The target was a bacterial reactive intermediate/imine deaminase: MPLIFSNKEHAYIEKEKTEISQLFSVSKAPAAAGPYNKAFWSGDLLFCSGQIALDVNTMQLIKGGIEEQTRQACRNVSYVLEEYGLGLKNVVKTTIYLSNIEDYDIVNNIYKNYFVLKPARTLVEVAKLPKGALIEIEVIAKR

The starting design was a minibinder of 69 residues: MSKEEREQLRKLRLVKKAFKQAYKIAKIPPKGNHTEQEAKAINKGAFEAYLRGYGFENIQELFDFADTL

Modelled complex:
């Protein structure tokens, strides 16, 4: 592992890595699929649209059941918050919509690893979710 | 110049070529109507396809390779 390159070559590599990362920096959050924004500021509160387990590249539900969909929905919430300079620790309220209330314990076991500060929560069963999703997560965050 | 030094120079030239290609791809908007985010995603995919021709699965693998120099 010979070090034949100067500080100039290593500085060049680091500069280009930064610039190239910025050239291809894309949103990790799924795009809004209708006449709404992914999130909207009101004062210090960020009101976020509900997230289902969409794959950002295909805009279809990921393959998998409630465990996989819960993880992806949580990640999608996190991705939206990142676009607004926030993280999951900024969340003060969640609302969870389930297609089947019997999934409650499975969802809790996963959810607790994402929303570690235990924000206020509502959880309900609904008749249907978009695209046949098993879970949708809506959050309100504070900067 | 040793065999190892020649190989390191070859690797640096490959990295520089790949970095230049990234800018070339990013300058050309993809065909069709796209948001800025969609265009960046398409161009990222095109660059990663180029990189796979050199054995890098994605941009991070190129960066990891460059870090070995």
């Amino acid at each position: 592992m010979p070090l034949i390159f100067s500080n100039k070559e290593h500085a060049y590599i680091e500069k280009e890595k930064t610039e190239i990362s910025q050239l291809f920096s894309v949103s990790k959050a799924p795009a809004a699929a209708g006449p709404y924004n992914k999130a909207f500021w009101s004062g210090d509160l960020l009101f976020c649209s509900g997230q289902i387990a969409l794959d950002v590249n295909t805009m279809q539900l990921i393959k998998g059941g409630i465990e996989e969909q819960t993880r992806q929905a949580c990640r999608n919430v996190s991705y939206v918050l990142e676009e607004y300079g926030l993280g999951l620790k900024n969340v003060v309220k969640t609302t969870i919509y389930l297609s089947n209330i019997e999934d409650y314990d499975i969802v809790n076991n996963i959810y607790k690893n994402y929303f570690v500060l235990k924000p206020a929560r509502t959880l309900v069963e609904v008749a249907k979710l978009p695209k046949g999703a098993l879970i949708e997560i809506e959050v309100i965050a504070k900067r | 110049m040793s065999k190892e030094e020649r190989e390191q120079l070859r690797k640096l030239r490959l990295v520089k070529k790949a970095f230049k290609q990234a800018y070339k791809i990013a300058k050309i908007p993809p065909k069709g109507n796209h948001t800025e985010q969609e265009a960046k995603a398409i161009n990222k995919g095109a660059f990663e396809a180029y990189l796979r021709g050199y054995g890098f699965e994605n941009i991070q693998e190129l960066f990891d390779f460059a870090d070995t120099l």

The site centred on a target helix bearing Tyr12, Ile20, Leu23 and Phe24, with charged residues alongside. The binder's first helix laid Phe19, Ala22, Tyr23 and Ala26 against this strip, while its second and third helices closed around target Phe24. Nearby, both ends of the binder met the target loop containing Ile4 and Phe5. All structures and effects on binding described here were computed, not measured, and reflect how a structure prediction model judged the interface. Each variant was compared with its parent sequence, the best design up to that point.

Q37E+F63Q ranked worse than the starting design. Binder Gln37 had hydrogen-bonded to the backbone of target Ser27, and binder Phe63 had rested against target Lys17 and Ile20. The model could not place the variant reliably, so neither substitution could be singled out.

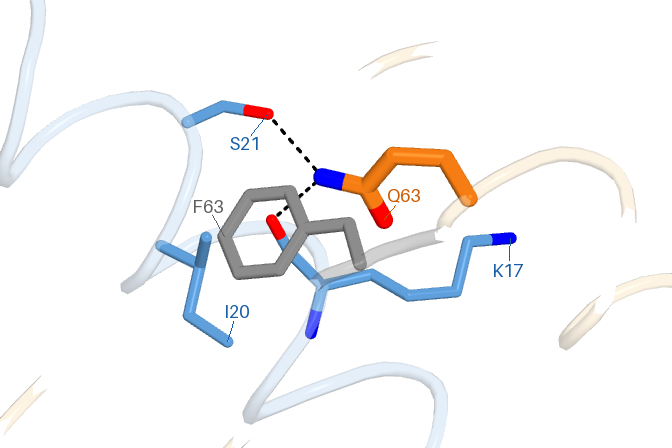
F63Q beside target Lys17, Ile20 and Ser21, with the old side chain gray, the new one orange and target residues blue. In every panel, a dashed line is a polar contact in that particular model; only those that persist from model to model count as bonds in the text.

F19H+N43Y brought a large predicted loss. In the parent, Phe19 lay against target Tyr12, Glu16 and Ile20, and Asn43 against target Phe24. No dependable binding arrangement emerged for the variant. A more polar ring at 19 or crowding at 43 could have been responsible.

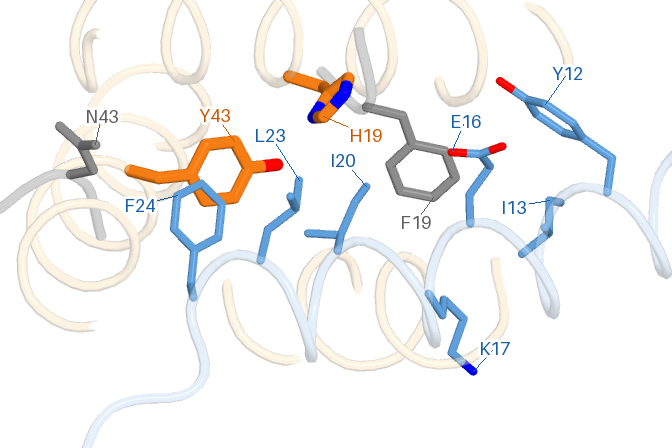
F19H+N43Y laid onto the parent's pose, near target Tyr12, Glu16, Ile20 and Phe24.

A22M+A41Y was less likely to bind, by the model. Binder Ala22 had fitted against target Ile20 and Phe24, whereas Ala41, in the second helix, only grazed target Val26. There may have been too little room for larger side chains, though the variant's placement was too uncertain to tell.

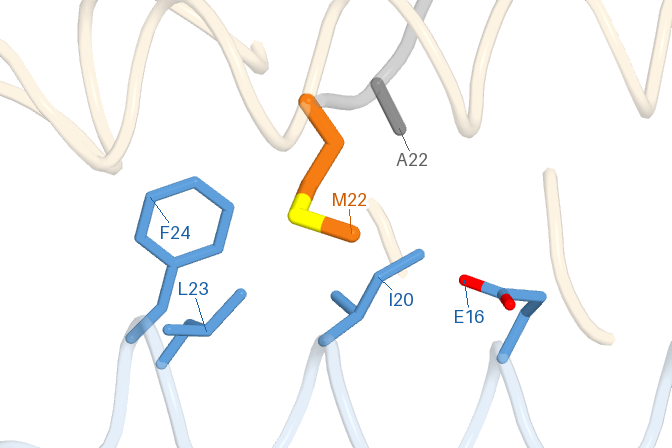
A22M among target Glu16, Ile20, Leu23 and Phe24.

Q60Y ranked better and became the parent sequence. Gln60, in the binder's third helix, had made no lasting contact. Tyrosine reached target loop residues Val26, Val56 and Asn57 and hydrogen-bonded to the backbone of Ser27. Its broad ring and polar tip probably suited this mixed surface. Binder Lys44 also gained contact with target Val26, and binder Asn58 a hydrogen bond to target Asn57, although binder Asp64 now sat near the similarly charged target Asp55.

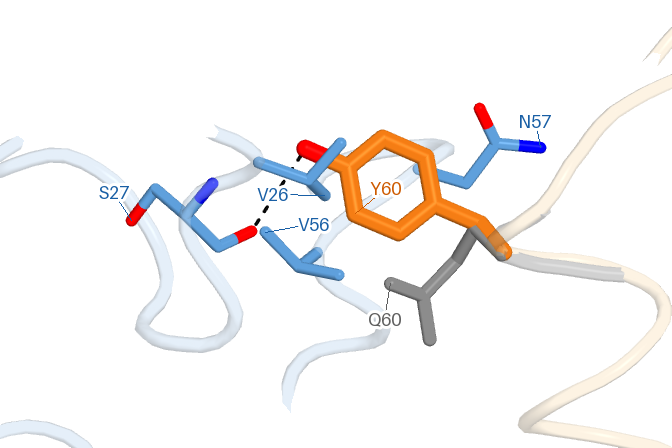
Q60Y with target Val26, Ser27, Val56 and Asn57, the old binder laid onto the new pose.

L69I left the ranking essentially unchanged and was not kept. At the binder's C terminus, leucine had touched target Phe5 and made a backbone hydrogen bond to target His10. Isoleucine kept the Phe5 contact and reached target Ile13 but lacked that bond, and binder Tyr23 lost contact with target Ile20.

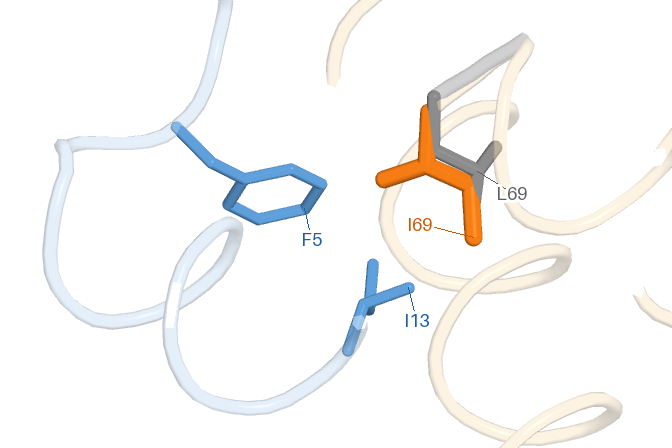
L69I beside target Phe5 and Ile13.

D64N+L69I gave a predicted gain, and both substitutions were carried forward. Binder Asn64 hydrogen-bonded to target Asp55, where aspartate had brought two negative charges together. Ile69 again touched target Phe5 and Ile13, this time keeping the bond to His10. Because L69I alone had made little difference, the gain probably came from replacing an acid with an amide of similar size.

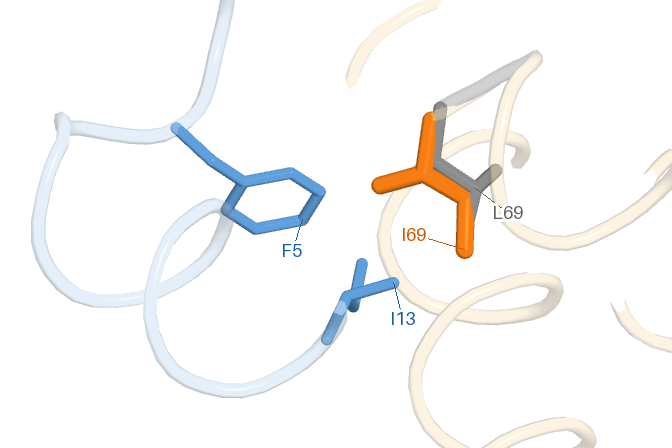
The L69I substitution of D64N+L69I, with target Phe5 and Ile13.

Y60D was expected to hurt binding greatly. Aspartate kept none of the tyrosine's contacts with target Val26, Ser27, Val56 and Asn57, and the neighbouring contacts of binder Lys44, Asn58 and Asn64 with those loops also disappeared. The ring appeared to have anchored this whole edge of the interface.

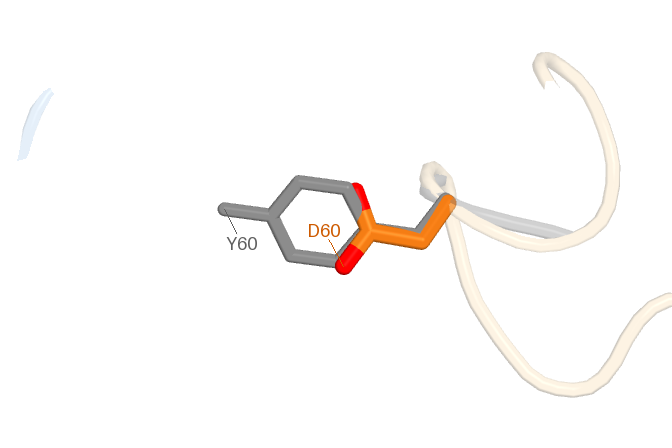
Y60D, with the old binder laid onto the new pose and no target residue near enough to draw.

F63Y+I69L was more likely to bind, by the model, and replaced the parent sequence. Binder Phe63 had lain against target Lys17 and Ile20. Tyr63 lay against target Lys17 and Lys28 and hydrogen-bonded to the Ser21 side chain and the backbones of Lys17 and Ser21. Restoring binder Leu69 gave up contact with target Ile13. Since leucine and isoleucine had earlier ranked alike, the added hydroxyl was the likelier source of the gain.

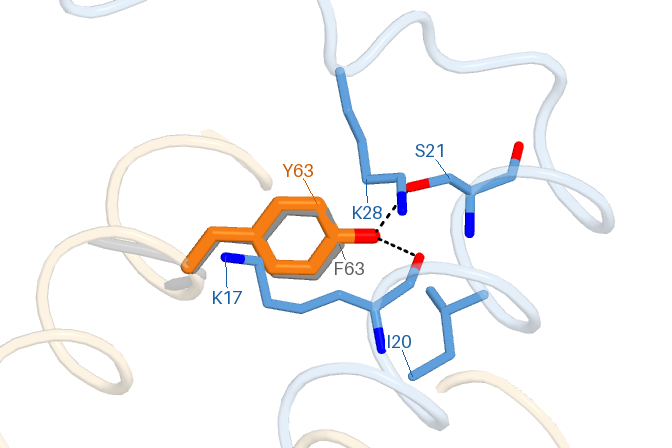
F63Y among target Lys17, Ile20, Ser21 and Lys28.

D67Y ranked far worse. Although close to target Glu14, Asp67 in the parent's third helix formed salt bridges with target Lys17 and Arg75. Tyrosine touched both of these and Ile13, and hydrogen-bonded to target Glu14 and Tyr79. The new contacts apparently could not make up for removing a negative charge between two basic residues.

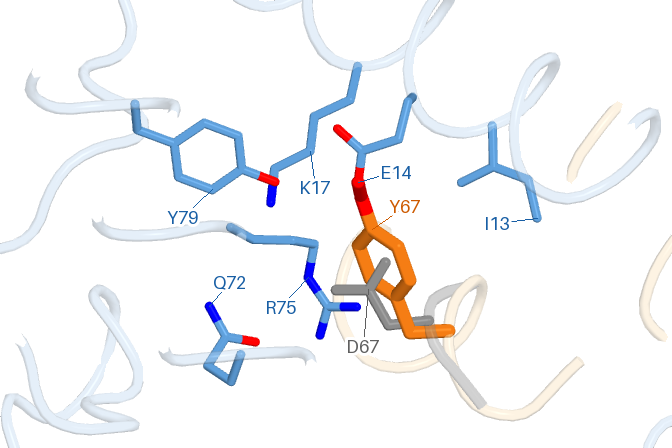
D67Y with target Ile13, Glu14, Lys17, Arg75 and Tyr79.

With F19Y+A22S, the predicted loss was large. Binder residue 19 still met target Tyr12, Glu16 and Ile20, and residue 22 still met target Ile20 and Phe24, so their contacts did not explain the result. Binder Tyr23 did lose contact with target Ile20. Each substitution added a hydroxyl, which may have been costly to bury against this nonpolar strip.

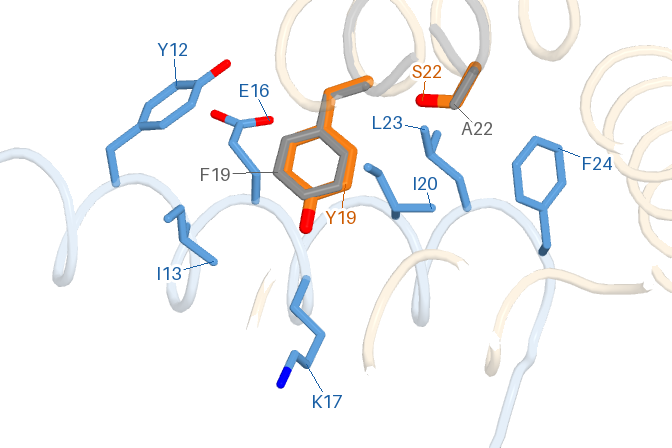
F19Y+A22S along target Tyr12, Glu16, Ile20 and Phe24.

Y23F+Y63E made binding much less likely, by the model, which found no convincing placement for it. Binder Tyr23 had hydrogen-bonded to target Glu16 and Glu19, which a phenylalanine side chain cannot do. Glutamate at 63 removed the ring and hydroxyl that had engaged target Lys17, Ser21 and Lys28. Either change could have contributed.

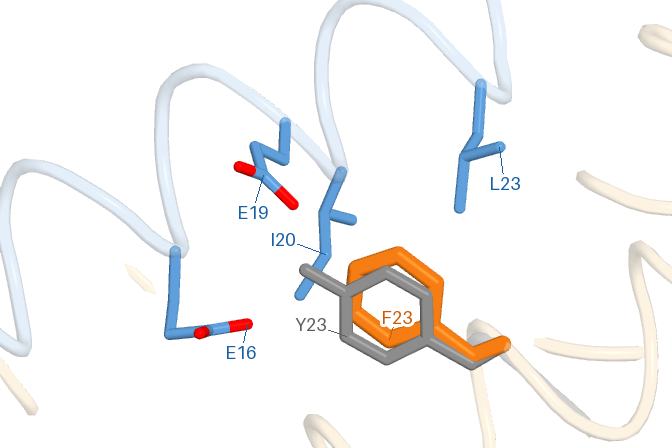
Y23F laid onto the parent's pose, near target Glu16, Glu19, Ile20 and Leu23.

N43F+Y60N ranked far below the parent sequence. It put a bulky ring where binder Asn43 had met target Phe24 and removed the ring spanning target Val26 and Val56. The variant's own contacts were uncertain. The outcome agreed with that of Y60D, but could not be assigned to position 60 alone.

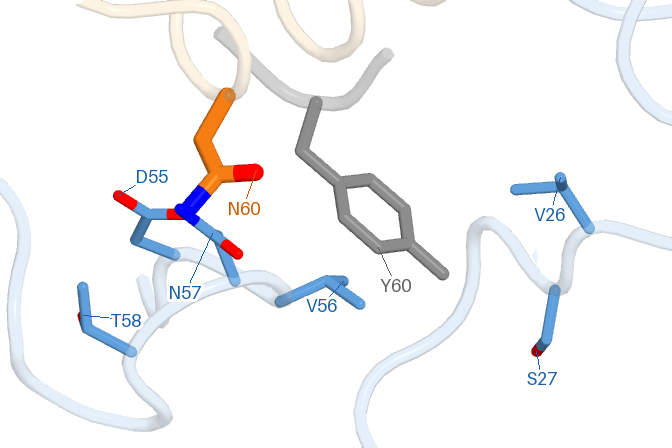
Y60N laid onto the parent's pose, near target Val26, Ser27, Val56 and Asn57.

N64D+L69A was expected to hurt considerably. Binder Asp64 traded the hydrogen bond to target Asp55 for a like-charge pairing. Ala69 still touched target Phe5 but lost the backbone bond to His10, and binder Leu9 also lost contact with Phe5. Both repulsion and looser packing were plausible causes.

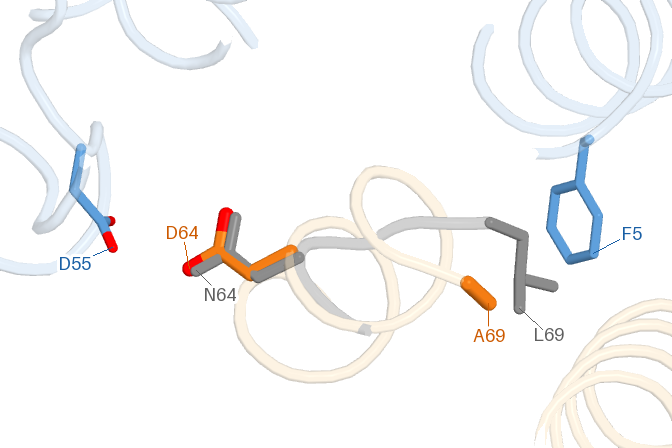
N64D+L69A with target Asp55 and Phe5.

E5I made no appreciable difference to predicted binding, and the parent sequence stood. Glutamate and isoleucine, early in the binder's first helix, both rested on target Ile4. A more hydrophobic side chain seemed to offer little at this peripheral position.

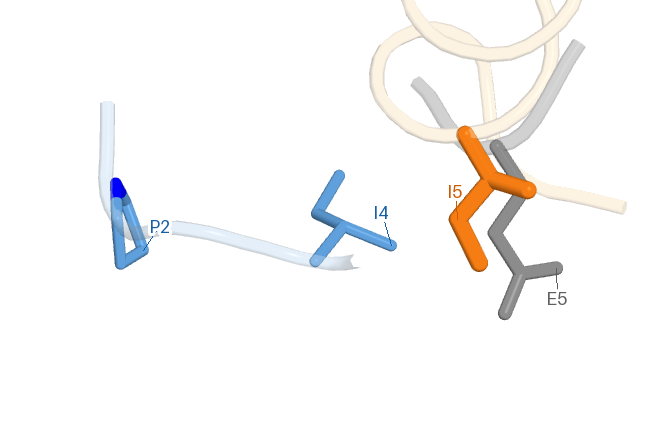
E5I beside target Pro2 and Ile4.

Y63W produced a large predicted loss. Tryptophan touched target Lys17 and Ile20, as phenylalanine once had, but lost the tyrosine's hydrogen bonds to Lys17 and Ser21 and its contact with Lys28. New contacts from binder Phe19 and Leu69 to target Ile13 did not compensate. This single substitution suggested that a well-placed hydroxyl mattered more here than a larger ring.

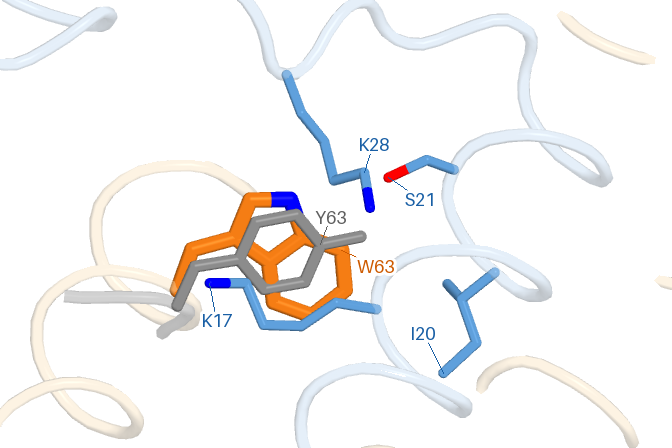
Y63W among target Lys17, Ile20, Ser21 and Lys28.

E4Q+Q8N was expected to help and was kept. Binder residue 4 lost its contact with target Met1, while the shorter Asn8 stayed against target Ile4 and Phe5. Elsewhere, binder Glu5 left target Ile4, binder Lys16 gained a salt bridge with target Glu9, and the backbone of binder Leu69 hydrogen-bonded to that of target Ile4 and Phe5. The benefit may therefore have been indirect, through a resettling of the target's N-terminal segment, and neither substitution could be credited alone.

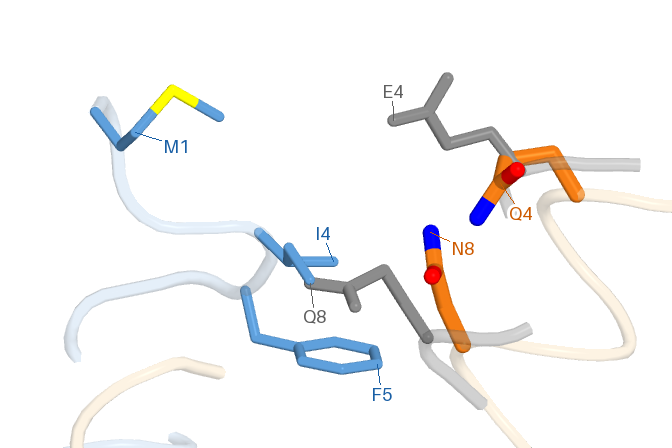
E4Q+Q8N with target Met1, Ile4 and Phe5.

The best design carried E4Q+Q8N+Q60Y+F63Y+D64N, had a confidently predicted interface and ranked far better than the start: MSKQERENLRKLRLVKKAFKQAYKIAKIPPKGNHTEQEAKAINKGAFEAYLRGYGFENIYELYNFADTL

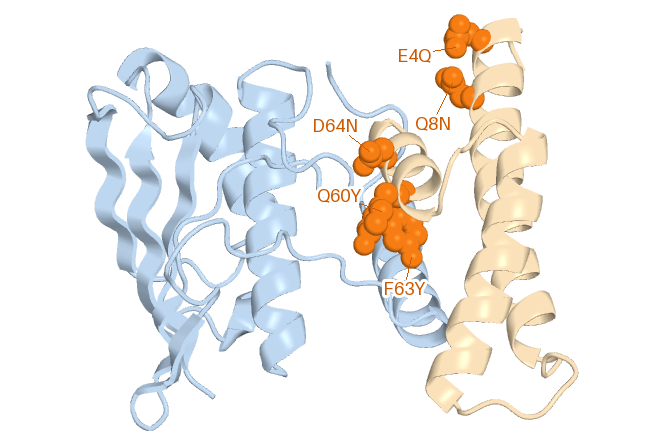
The final complex, with the target pale blue, the binder pale orange and side chains that differ from the start as orange spheres.

Overall, the predictions favored a binder that covered the target's nonpolar strip with Phe19, Tyr23 and the small Ala22 and Ala26, and surrounded target Phe24 with Asn43, Lys44, Phe47 and Ile59. Variants adding bulk or polarity here ranked worse, although all carried paired substitutions. Near target Phe5, they favored binder Gln4 together with Asn8 and accepted leucine or isoleucine at 69.

The clearest predicted preferences lay along the binder's third helix: tyrosine at 60 to span target Val26 and Val56, tyrosine at 63 to hydrogen-bond around target Ser21, a neutral amide at 64 opposite target Asp55, and aspartate at 67 between target Lys17 and Arg75. By the model, the changes to avoid were a short polar residue at 60, tryptophan at 63, an acid at 64 and an aromatic ring in place of the charge at 67.